# Antibody Fv variants against BPUM_0095

The target was RNA-binding protein BPUM_0095 from Bacillus pumilus.

Target sequence: MSYDKVSQAQSIIIGTKQTVKALKRDSVKEIVVAKDADPALTASVTKLAQEKGVDILVVDSMKKLGKACGIEVGAAAVAIML

Starting heavy (HC) and light (LC) chains, each numbered sequentially: VH: QVQLQESGPGLVKPSETLSLTCTVSGFSISSYTLHWVRQAPGKGLEWLGVIWPSGTPKYNTPFTSRLTISVDTSKNQFSLKLSSVTAADTAVYYCARSYYRALDHWGQGTLVTVSS VL: EIVLTQSPDFQSVTPKEKVTITCRASQSVKNLLHWYQQKPDQSPKLLIKHASTLESGIPSRFSGSGSGTDFTLTINSLEAEDAATYYCQQNYRALQTFGQGTKLEIK

Structure prediction before any mutation:
């Protein structure tokens, strides 16, 4: 299950700004982005992941992604760390 | 269950365009990062390129002028087109899905022979 | 381009022996080095990801080690079904590469 990758991950970073930071440090094995997020919020994350050769997993809901991260708000992007 | 299957013509004439389709099941191509890899007879594996869920591709350097990878989300398919082929492009072509940057599921492969 | 050089190219092996295959990267790939097995006329099969993580369903006689530039695949007690060609692959950078392969045959 796509959300299980996040909830079972050893180390994650939550949020678009923090994910960009992690990508710049070459410390990410996959990012997860929510399909229902505003594309303006996720565009820089997805572009940088592609430049870095990092996998992108698209899930359907910010709400479910936030729940998988253990937070009470939605998440637009999450990084699964190396 | 995750499955990928390559399809397309097995014989292509020199200078023409090689065109292959990968049909997937058990997942949506709009959710995953996908790859093409080939293997000339008796040779090793050669990575051709990747396509992200957005439809953005990236190609291995020798192929940037000849290779197009694209998606058709309505058919749950992604494709490869390689223009101006020569005998050096004779190979088994594989599609594959990546998971945490490793290629965890592969198609069975399809042999394409470039011959007049 | 990151070049992966495997050693040896070919090895004839006896069942029950320990087999070691190496992969050297031309620059650091951290732990983003993966191992595949390919039997004749079959698709490659993922064995080990991220240098040392065994893929689900792969026998425990397979293990991987290393980081940076030097990596090892070990088959602890070789079985006849392990006769195959083994490839390392890196995707630390967007442009991905495979090693040239190591063919194992049974004596």
């Amino acid at each position: 299950m796509s959300y299980d990758k996040v909830s079972q991950a050893q180390s994650i970073i939550i949020g678009t700004k923090q994910t960009v930071k992690a990508l710049k440090r070459d410390s990410v094995k996959e990012i997860v982005v929510a399909k229902d997020a505003d594309p303006a919020l996720t565009a820089s994350v997805t572009k940088l992941a592609q430049e870095k050769g990092v996998d992108i997993l698209v899930v359907d809901s910010m709400k479910k992604l936030g729940k998988a991260c253990g937070i009470e708000v939605g998440a637009a992007a999450v990084a699964i760390m190396l | 269950q995750v499955q990928l299957q390559e399809s397309g013509p097995g014989l292509v004439k020199p200078s023409e365009t090689l065109s292959l389709t990968c049909t997937v099941s058990g997942f949506s191509i709009s959710s995953y990062t996908l790859h093409w890899v080939r293997q000339a007879p008796g040779k090793g594996l050669e990575w051709l390129g990747v396509i992200w869920p957005s439809g953005t591709p990236k190609y291995n350097t020798p192929f940037t002028s000849r290779l197009t990878i694209s998606v058709d989300t309505s058919k749950n398919q992604f494709s490869l087109k390689l223009s101006s082929v020569t005998a050096a492009d004779t190979a088994v072509y594989y599609c594959a899905r990546s998971y945490y940057r490793a290629l965890d599921h592969w198609g069975q492969g399809t042999l394409v022979t470039v011959s007049s | 381009e990151i070049v992966l050089t495997q050693s040896p190219d070919f090895q004839s092996v006896t069942p029950k022996e320990k087999v070691t295959i190496t992969c050297r990267a031309s620059q650091s790939v951290k732990n983003l080095l993966h191992w595949y097995q390919q039997k004749p006329d079959q698709s490659p099969k993922l064995l080990i990801k991220h240098a040392s993580t065994l893929e689900s369903g792969i026998p425990s006689r397979f293990s991987g080690s290393g980081s940076g530039t030097d990596f090892t695949l070990t088959i602890n007690s070789l079985e006849a079904e392990d006769a195959a060609t083994y490839y390392c692959q890196q995707n630390y950078r967007a442009l991905q590469t495979f090693g040239q392969g190591t063919k194992l045959e049974i004596k």

All structures and binding outcomes described here were computed rather than measured.

## HC tyrosine 100 to aspartate and arginine 101 to lysine

In this double mutant, predicted binding was greatly diminished. Originally, HC Tyr100 lay against target Lys5, Lys29, Glu30 and Ile80, while HC Arg101 hydrogen-bonded to the target Val28 backbone. The mutant could not be placed reliably, and the starting design remained the incumbent.

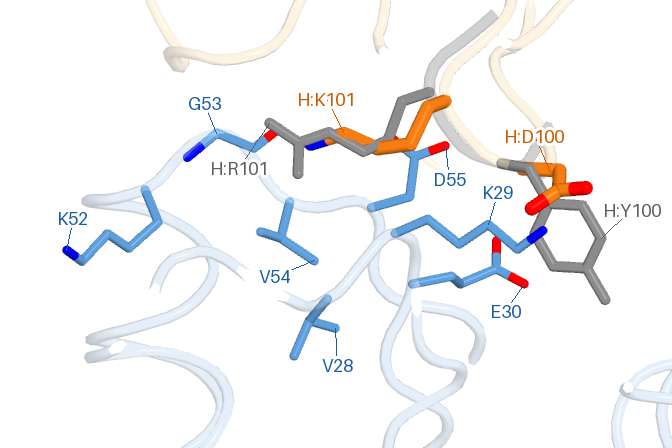
HC tyrosine 100 to aspartate and arginine 101 to lysine on the earlier pose, with old side chains gray, new ones orange, and target residues including Lys29 and Asp55 blue. Here and below, any dashes link polar atoms that lie close in one sampled model; the text follows the consensus of the predictions, so the two can differ.

## HC tyrosine 100 to phenylalanine

With phenylalanine at HC position 100, modelled binding appeared essentially unaffected. The ring kept its packing but lost the hydrogen bond to the target Lys5 backbone, suggesting that the hydroxyl contributed little. The mutation was not retained.

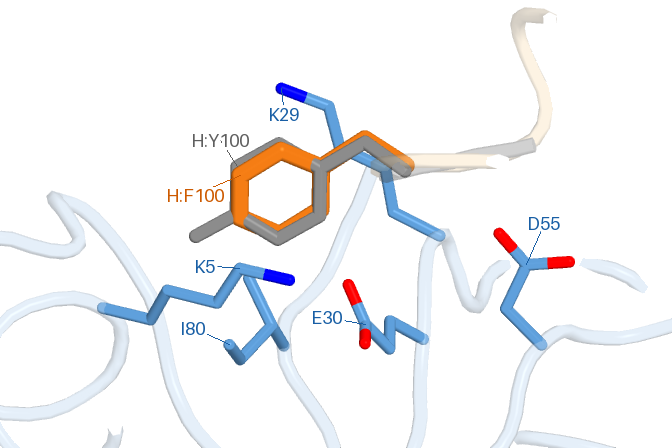
HC tyrosine 100 to phenylalanine, with target Lys5, Lys29, Glu30 and Ile80.

## HC threonine 33 to serine and LC arginine 93 to lysine

As a result of these mutations, much predicted affinity was lost. HC Thr33 had touched target Asp55 and hydrogen-bonded to the Ile56 backbone, whereas LC Arg93 only grazed target Lys52. Although both replacements were conservative, no dependable complex emerged.

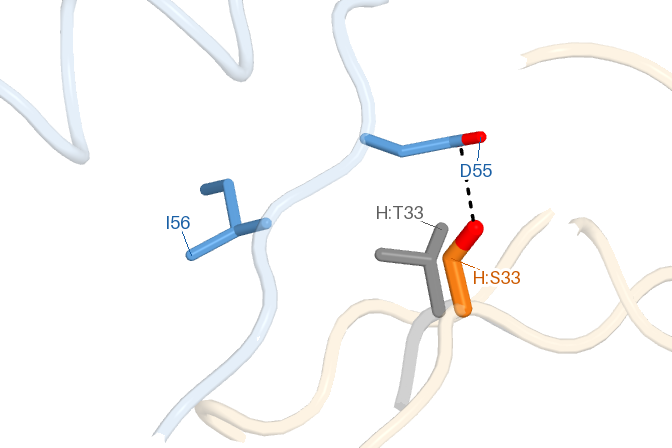
HC threonine 33 to serine, with target Asp55 and Ile56.

## HC serine 31 to aspartate and threonine 33 to asparagine

This mutant showed sharply diminished computed binding. The step altered two residues that had hydrogen-bonded to one target strand, at Val58 and Ile56 respectively. Their replacements' contacts could not be established.

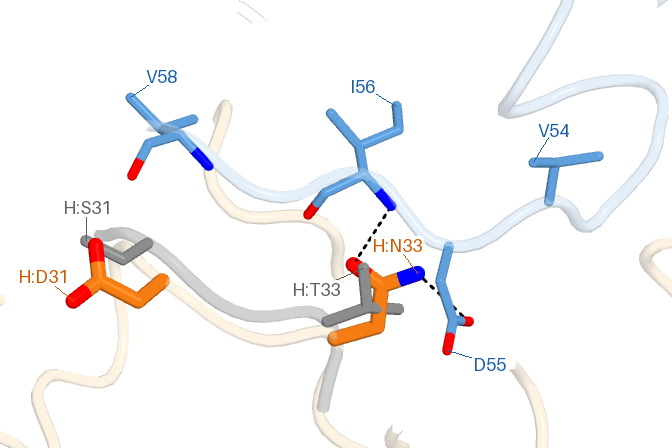
HC serine 31 to aspartate and threonine 33 to asparagine, with target Asp55, Ile56 and Val58.

## LC asparagine 31 to isoleucine

In the presence of LC Ile31, predicted binding appeared greatly enhanced. The asparagine had only brushed target Leu82, the isoleucine made no persistent target contact, and LC Lys30 lost its hydrogen bond to the target Asp26 backbone. These contacts did not explain the gain. The variant became the incumbent.

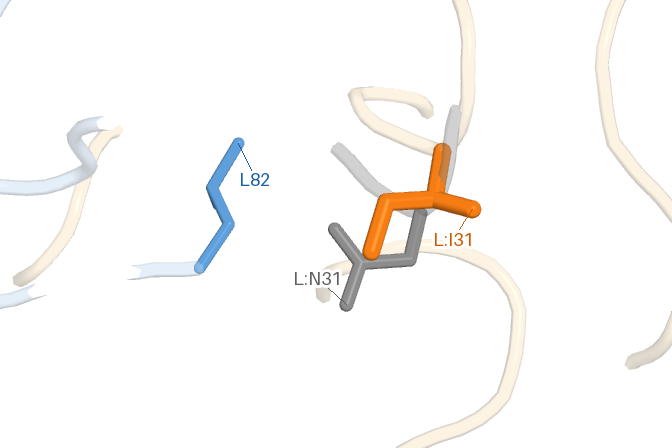
LC asparagine 31 to isoleucine, with target Leu82.

## LC lysine 30 to arginine and alanine 94 to glycine

After this step, predicted affinity was neither appreciably gained nor lost. LC Arg30 hydrogen-bonded to the target backbone at Arg25 and Asp26, where lysine had reached only Arg25. LC Gly94 replaced glancing contacts with a backbone bond to target Lys52. The extra bonds brought no evident benefit, and the incumbent stood.

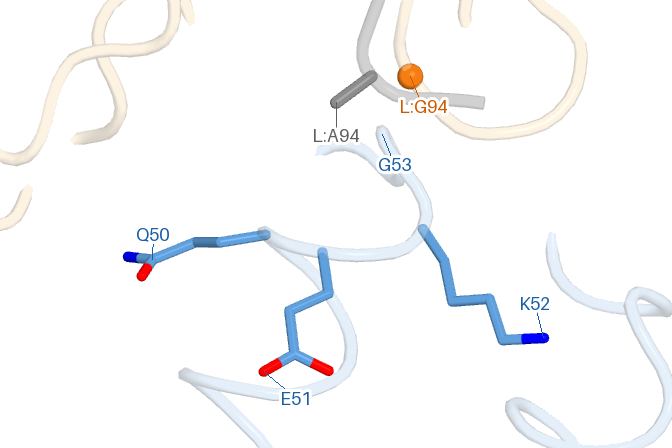
LC alanine 94 to glycine, with target Gln50 through Gly53.

## HC serine 98 to glycine

In the HC Gly98 mutant, predicted binding was severely diminished. The serine had hydrogen-bonded to target Asp55, and without it the binding geometry was uncertain. Loss of the hydroxyl, added loop flexibility or both may have been responsible.

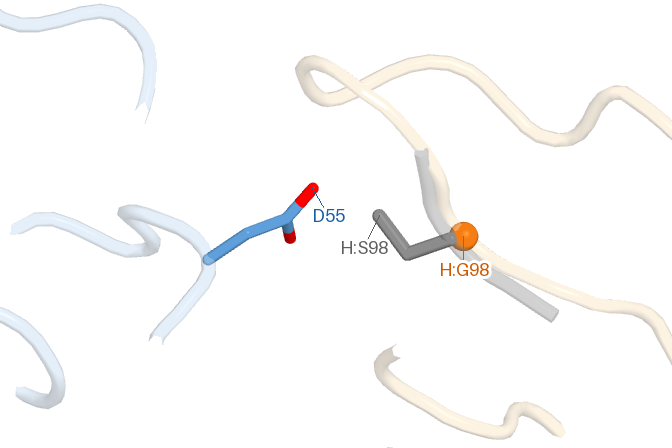
HC serine 98 to glycine, with target Asp55.

## HC serine 54 to isoleucine and tyrosine 100 to serine

With both mutations present, modelled binding appeared enhanced. HC Ile54 exchanged serine's hydrogen bond to target Gln50 for packing against Val33, Thr46 and Val58. HC Ser100 gave up most of the ring's contacts, but still touched target Lys29 and hydrogen-bonded to Lys5. Burial of nonpolar surface by isoleucine plausibly helped, although neither mutation was tested alone. Both were carried forward.

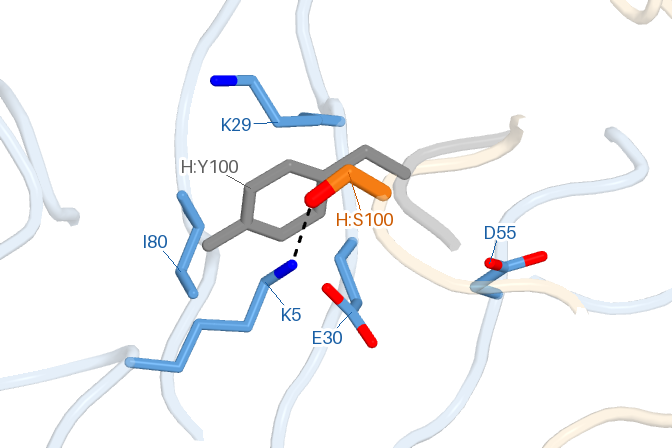
HC tyrosine 100 to serine, with target Lys5, Lys29, Glu30 and Ile80.

## HC threonine 33 to isoleucine and LC alanine 94 to glycine

This pair cost much of the predicted affinity and left no trustworthy pose. Isoleucine is branched like threonine but lacks a hydroxyl to offer the target Ile56 backbone. LC Gly94 had been tolerated in an earlier pair, which pointed toward the HC mutation without isolating it.

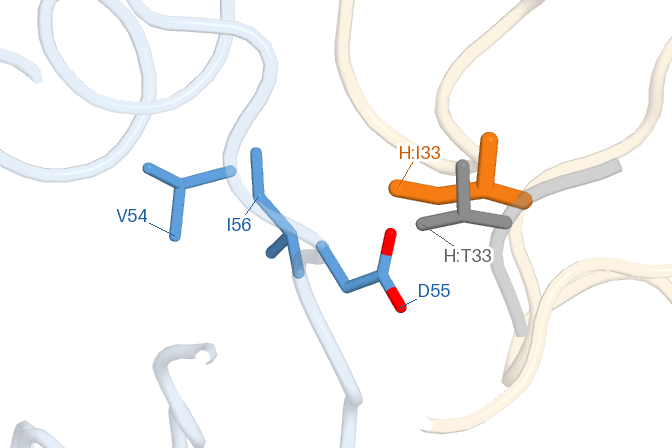
HC threonine 33 to isoleucine, with target Val54, Asp55 and Ile56.

## HC threonine 33 to arginine

The HC Arg33 mutant had greatly diminished computed binding and could not be positioned with confidence. Threonine's fit against target Asp55 and Ile56 probably required both its compact, branched shape and its hydroxyl, consistent with the paired mutants containing serine, asparagine or isoleucine here.

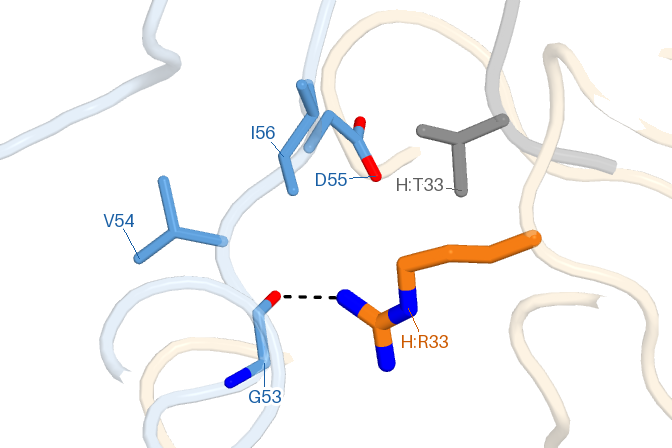
HC threonine 33 to arginine, with target Gly53 through Ile56.

## HC tryptophan 52 to threonine

In the presence of HC Thr52, predicted binding appeared much diminished. Tryptophan had covered target Gln50, Gly53, Asp55 and Ile56 and hydrogen-bonded to the Val54 backbone. Threonine reached only Gln50 and Ile56, and HC Thr33 and Ile54 also lost packing. The broad indole therefore seemed to support neighbouring contacts as well as its own.

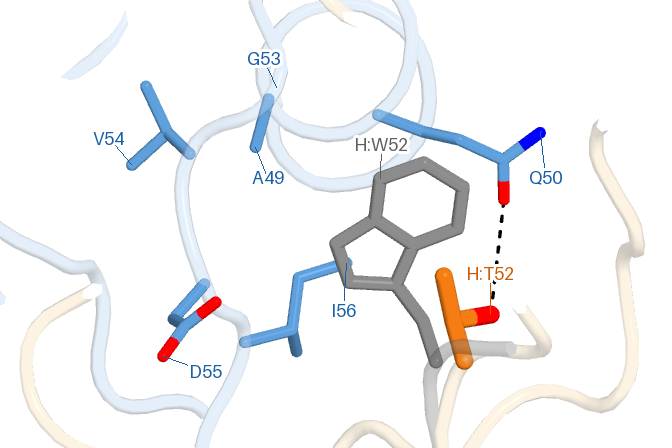
HC tryptophan 52 to threonine, with target Gln50, Val54 and Ile56.

## HC serine 31 to aspartate

As a result of this mutation, predicted affinity was lost. HC Asp31 kept the main-chain pairing with target Val58 and formed a salt bridge with Lys35. However, serine's second hydrogen bond to Val58 disappeared, as did HC Trp52 packing against target Asp55. The new charge pair apparently did not compensate, even with added LC contacts at target Lys52 and Gly53.

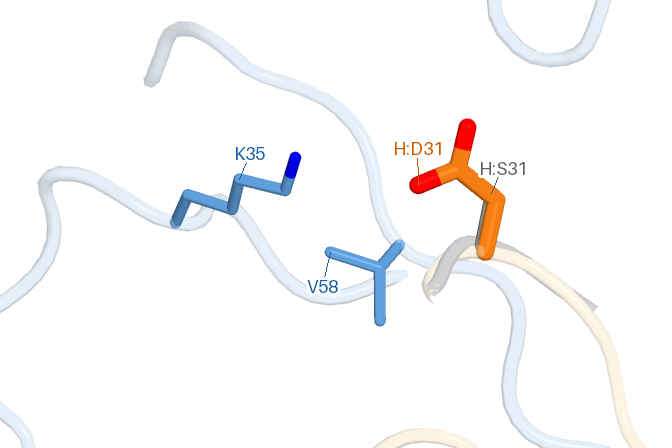
HC serine 31 to aspartate, with target Lys35 and Val58.

## HC threonine 56 to asparagine

In the HC Asn56 mutant, computed binding was roughly preserved. A side-chain hydrogen bond to target Gln50 replaced a backbone one, while HC Ile54 shifted from target Val33 and Val58 to Gln50 and Ile56. The exchanges seemed to balance, and the incumbent was kept.

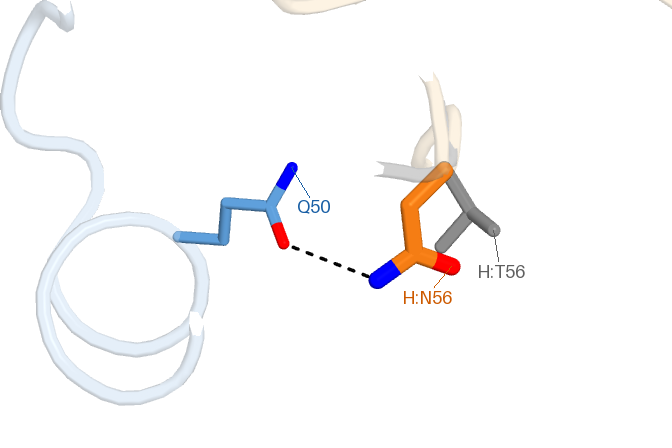
HC threonine 56 to asparagine, with target Gln50.

## HC proline 53 to arginine

With arginine at HC position 53, modelled binding appeared strongly diminished. Proline had rested on target Ile56 and Val58. Arginine touched only Val58, and HC Ser31 lost its main-chain pairing with that residue. A compact, rigid ring probably suited this nonpolar patch better than a long, charged side chain.

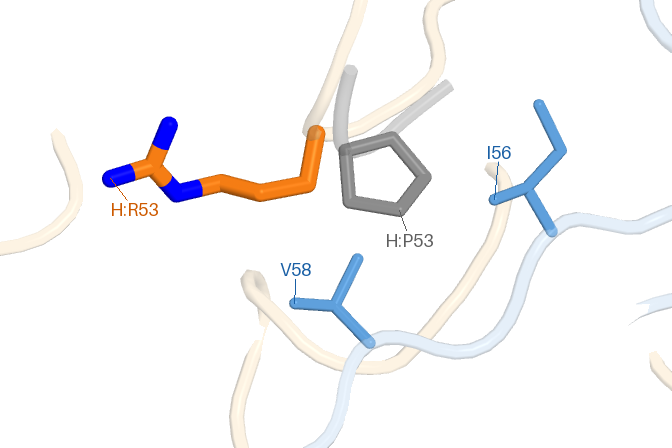
HC proline 53 to arginine, with target Ile56 and Val58.

## HC tryptophan 52 to glutamine and arginine 101 to leucine

These mutations produced a large loss of predicted affinity. HC Gln52 kept the hydrogen bond to the target Val54 backbone but packed only against Ile56. HC Leu101 still contacted target Lys29, Val54 and Asp55, but lacked arginine's bond to the Val28 backbone. Either deficit could have contributed.

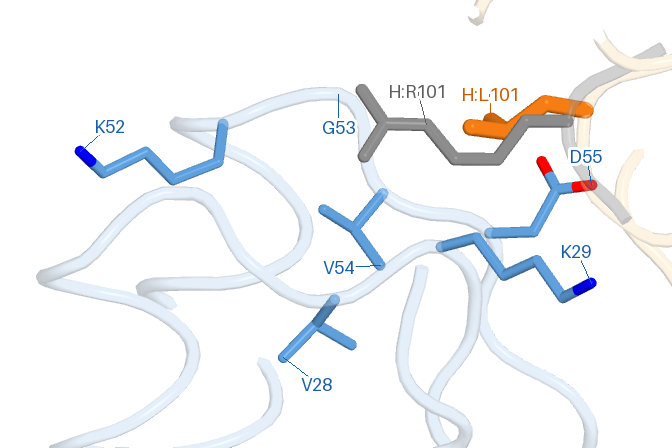
HC arginine 101 to leucine, with target Val28, Lys29, Val54 and Asp55.

## HC tryptophan 52 to isoleucine and serine 98 to lysine

This double mutant showed greatly diminished predicted binding, with no reliable model of the complex. It removed both the indole spanning target Gln50 and Ile56 and the hydroxyl bonded to Asp55. Each position had already been sensitive to a single mutation, so neither could be singled out.

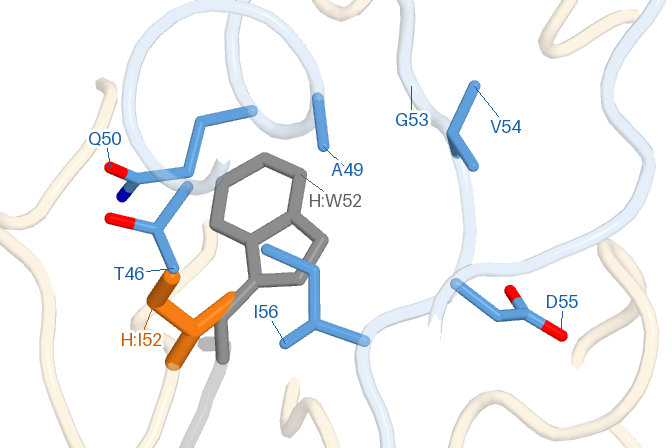
HC tryptophan 52 to isoleucine, with target Gln50 and Gly53 through Ile56.

## HC tyrosine 99 to phenylalanine

In the presence of HC Phe99, predicted binding appeared enhanced. Tyrosine had contacted only target Lys5; phenylalanine added packing against Glu30 and a backbone hydrogen bond to Asp55. Target Lys5 gained contact with HC Tyr32, although it lost its bond to HC Ser100 and lay near the like-charged HC Arg97. Removing the hydroxyl may have let the loop settle closer. The mutation was retained.

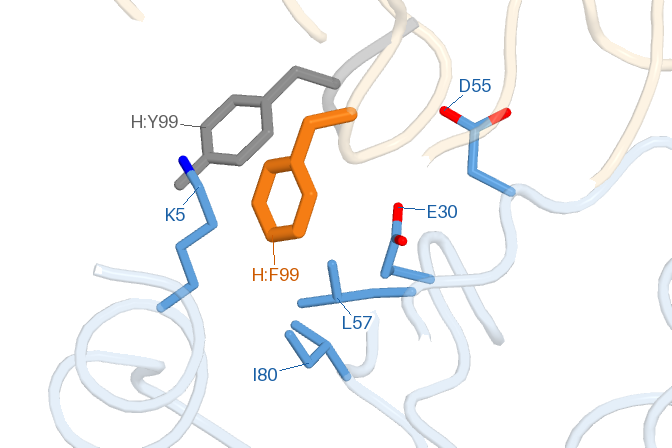
HC tyrosine 99 to phenylalanine, with target Lys5, Glu30 and Asp55.

## Final design and target preferences

The best design combined LC Ile31 with HC Ile54, Phe99 and Ser100. Its interface was modelled with confidence, and its predicted binding far exceeded that of the starting design.

Final sequences: VH: QVQLQESGPGLVKPSETLSLTCTVSGFSISSYTLHWVRQAPGKGLEWLGVIWPIGTPKYNTPFTSRLTISVDTSKNQFSLKLSSVTAADTAVYYCARSFSRALDHWGQGTLVTVSS VL: EIVLTQSPDFQSVTPKEKVTITCRASQSVKILLHWYQQKPDQSPKLLIKHASTLESGIPSRFSGSGSGTDFTLTINSLEAEDAATYYCQQNYRALQTFGQGTKLEIK

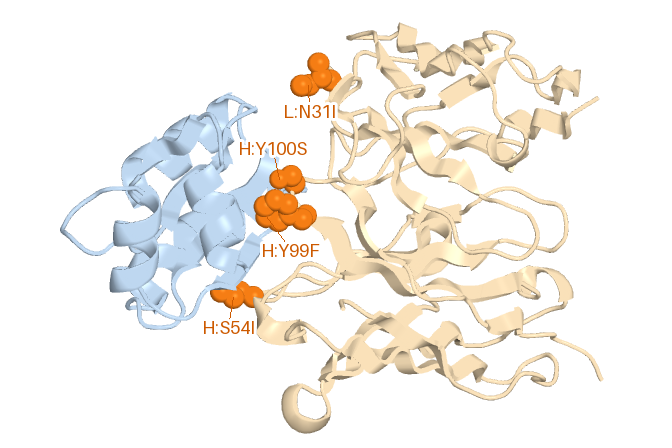
The final complex, with the target pale blue, the binder pale orange and side chains differing from the start as orange spheres.

The predictions favored a binder whose HC loops gripped the target from Gly53 to Val58. Small hydroxyl-bearing residues suited the polar sites: HC Ser31 and Thr33 at the target backbone, and HC Ser98 at target Asp55. Packing favored a broad aromatic at HC position 52 and proline at 53. HC Arg101 bridged target Val28 and Asp55, although it was never mutated alone.

The predictions also favored phenylalanine over tyrosine at HC position 99, nonpolar HC Ile54 together with small HC Ser100, and LC Ile31 for reasons the contacts left unclear. They argued against shrinking HC Trp52, removing the HC Ser98 side chain, or introducing charge at HC positions 31, 33 and 53, even where a salt bridge formed.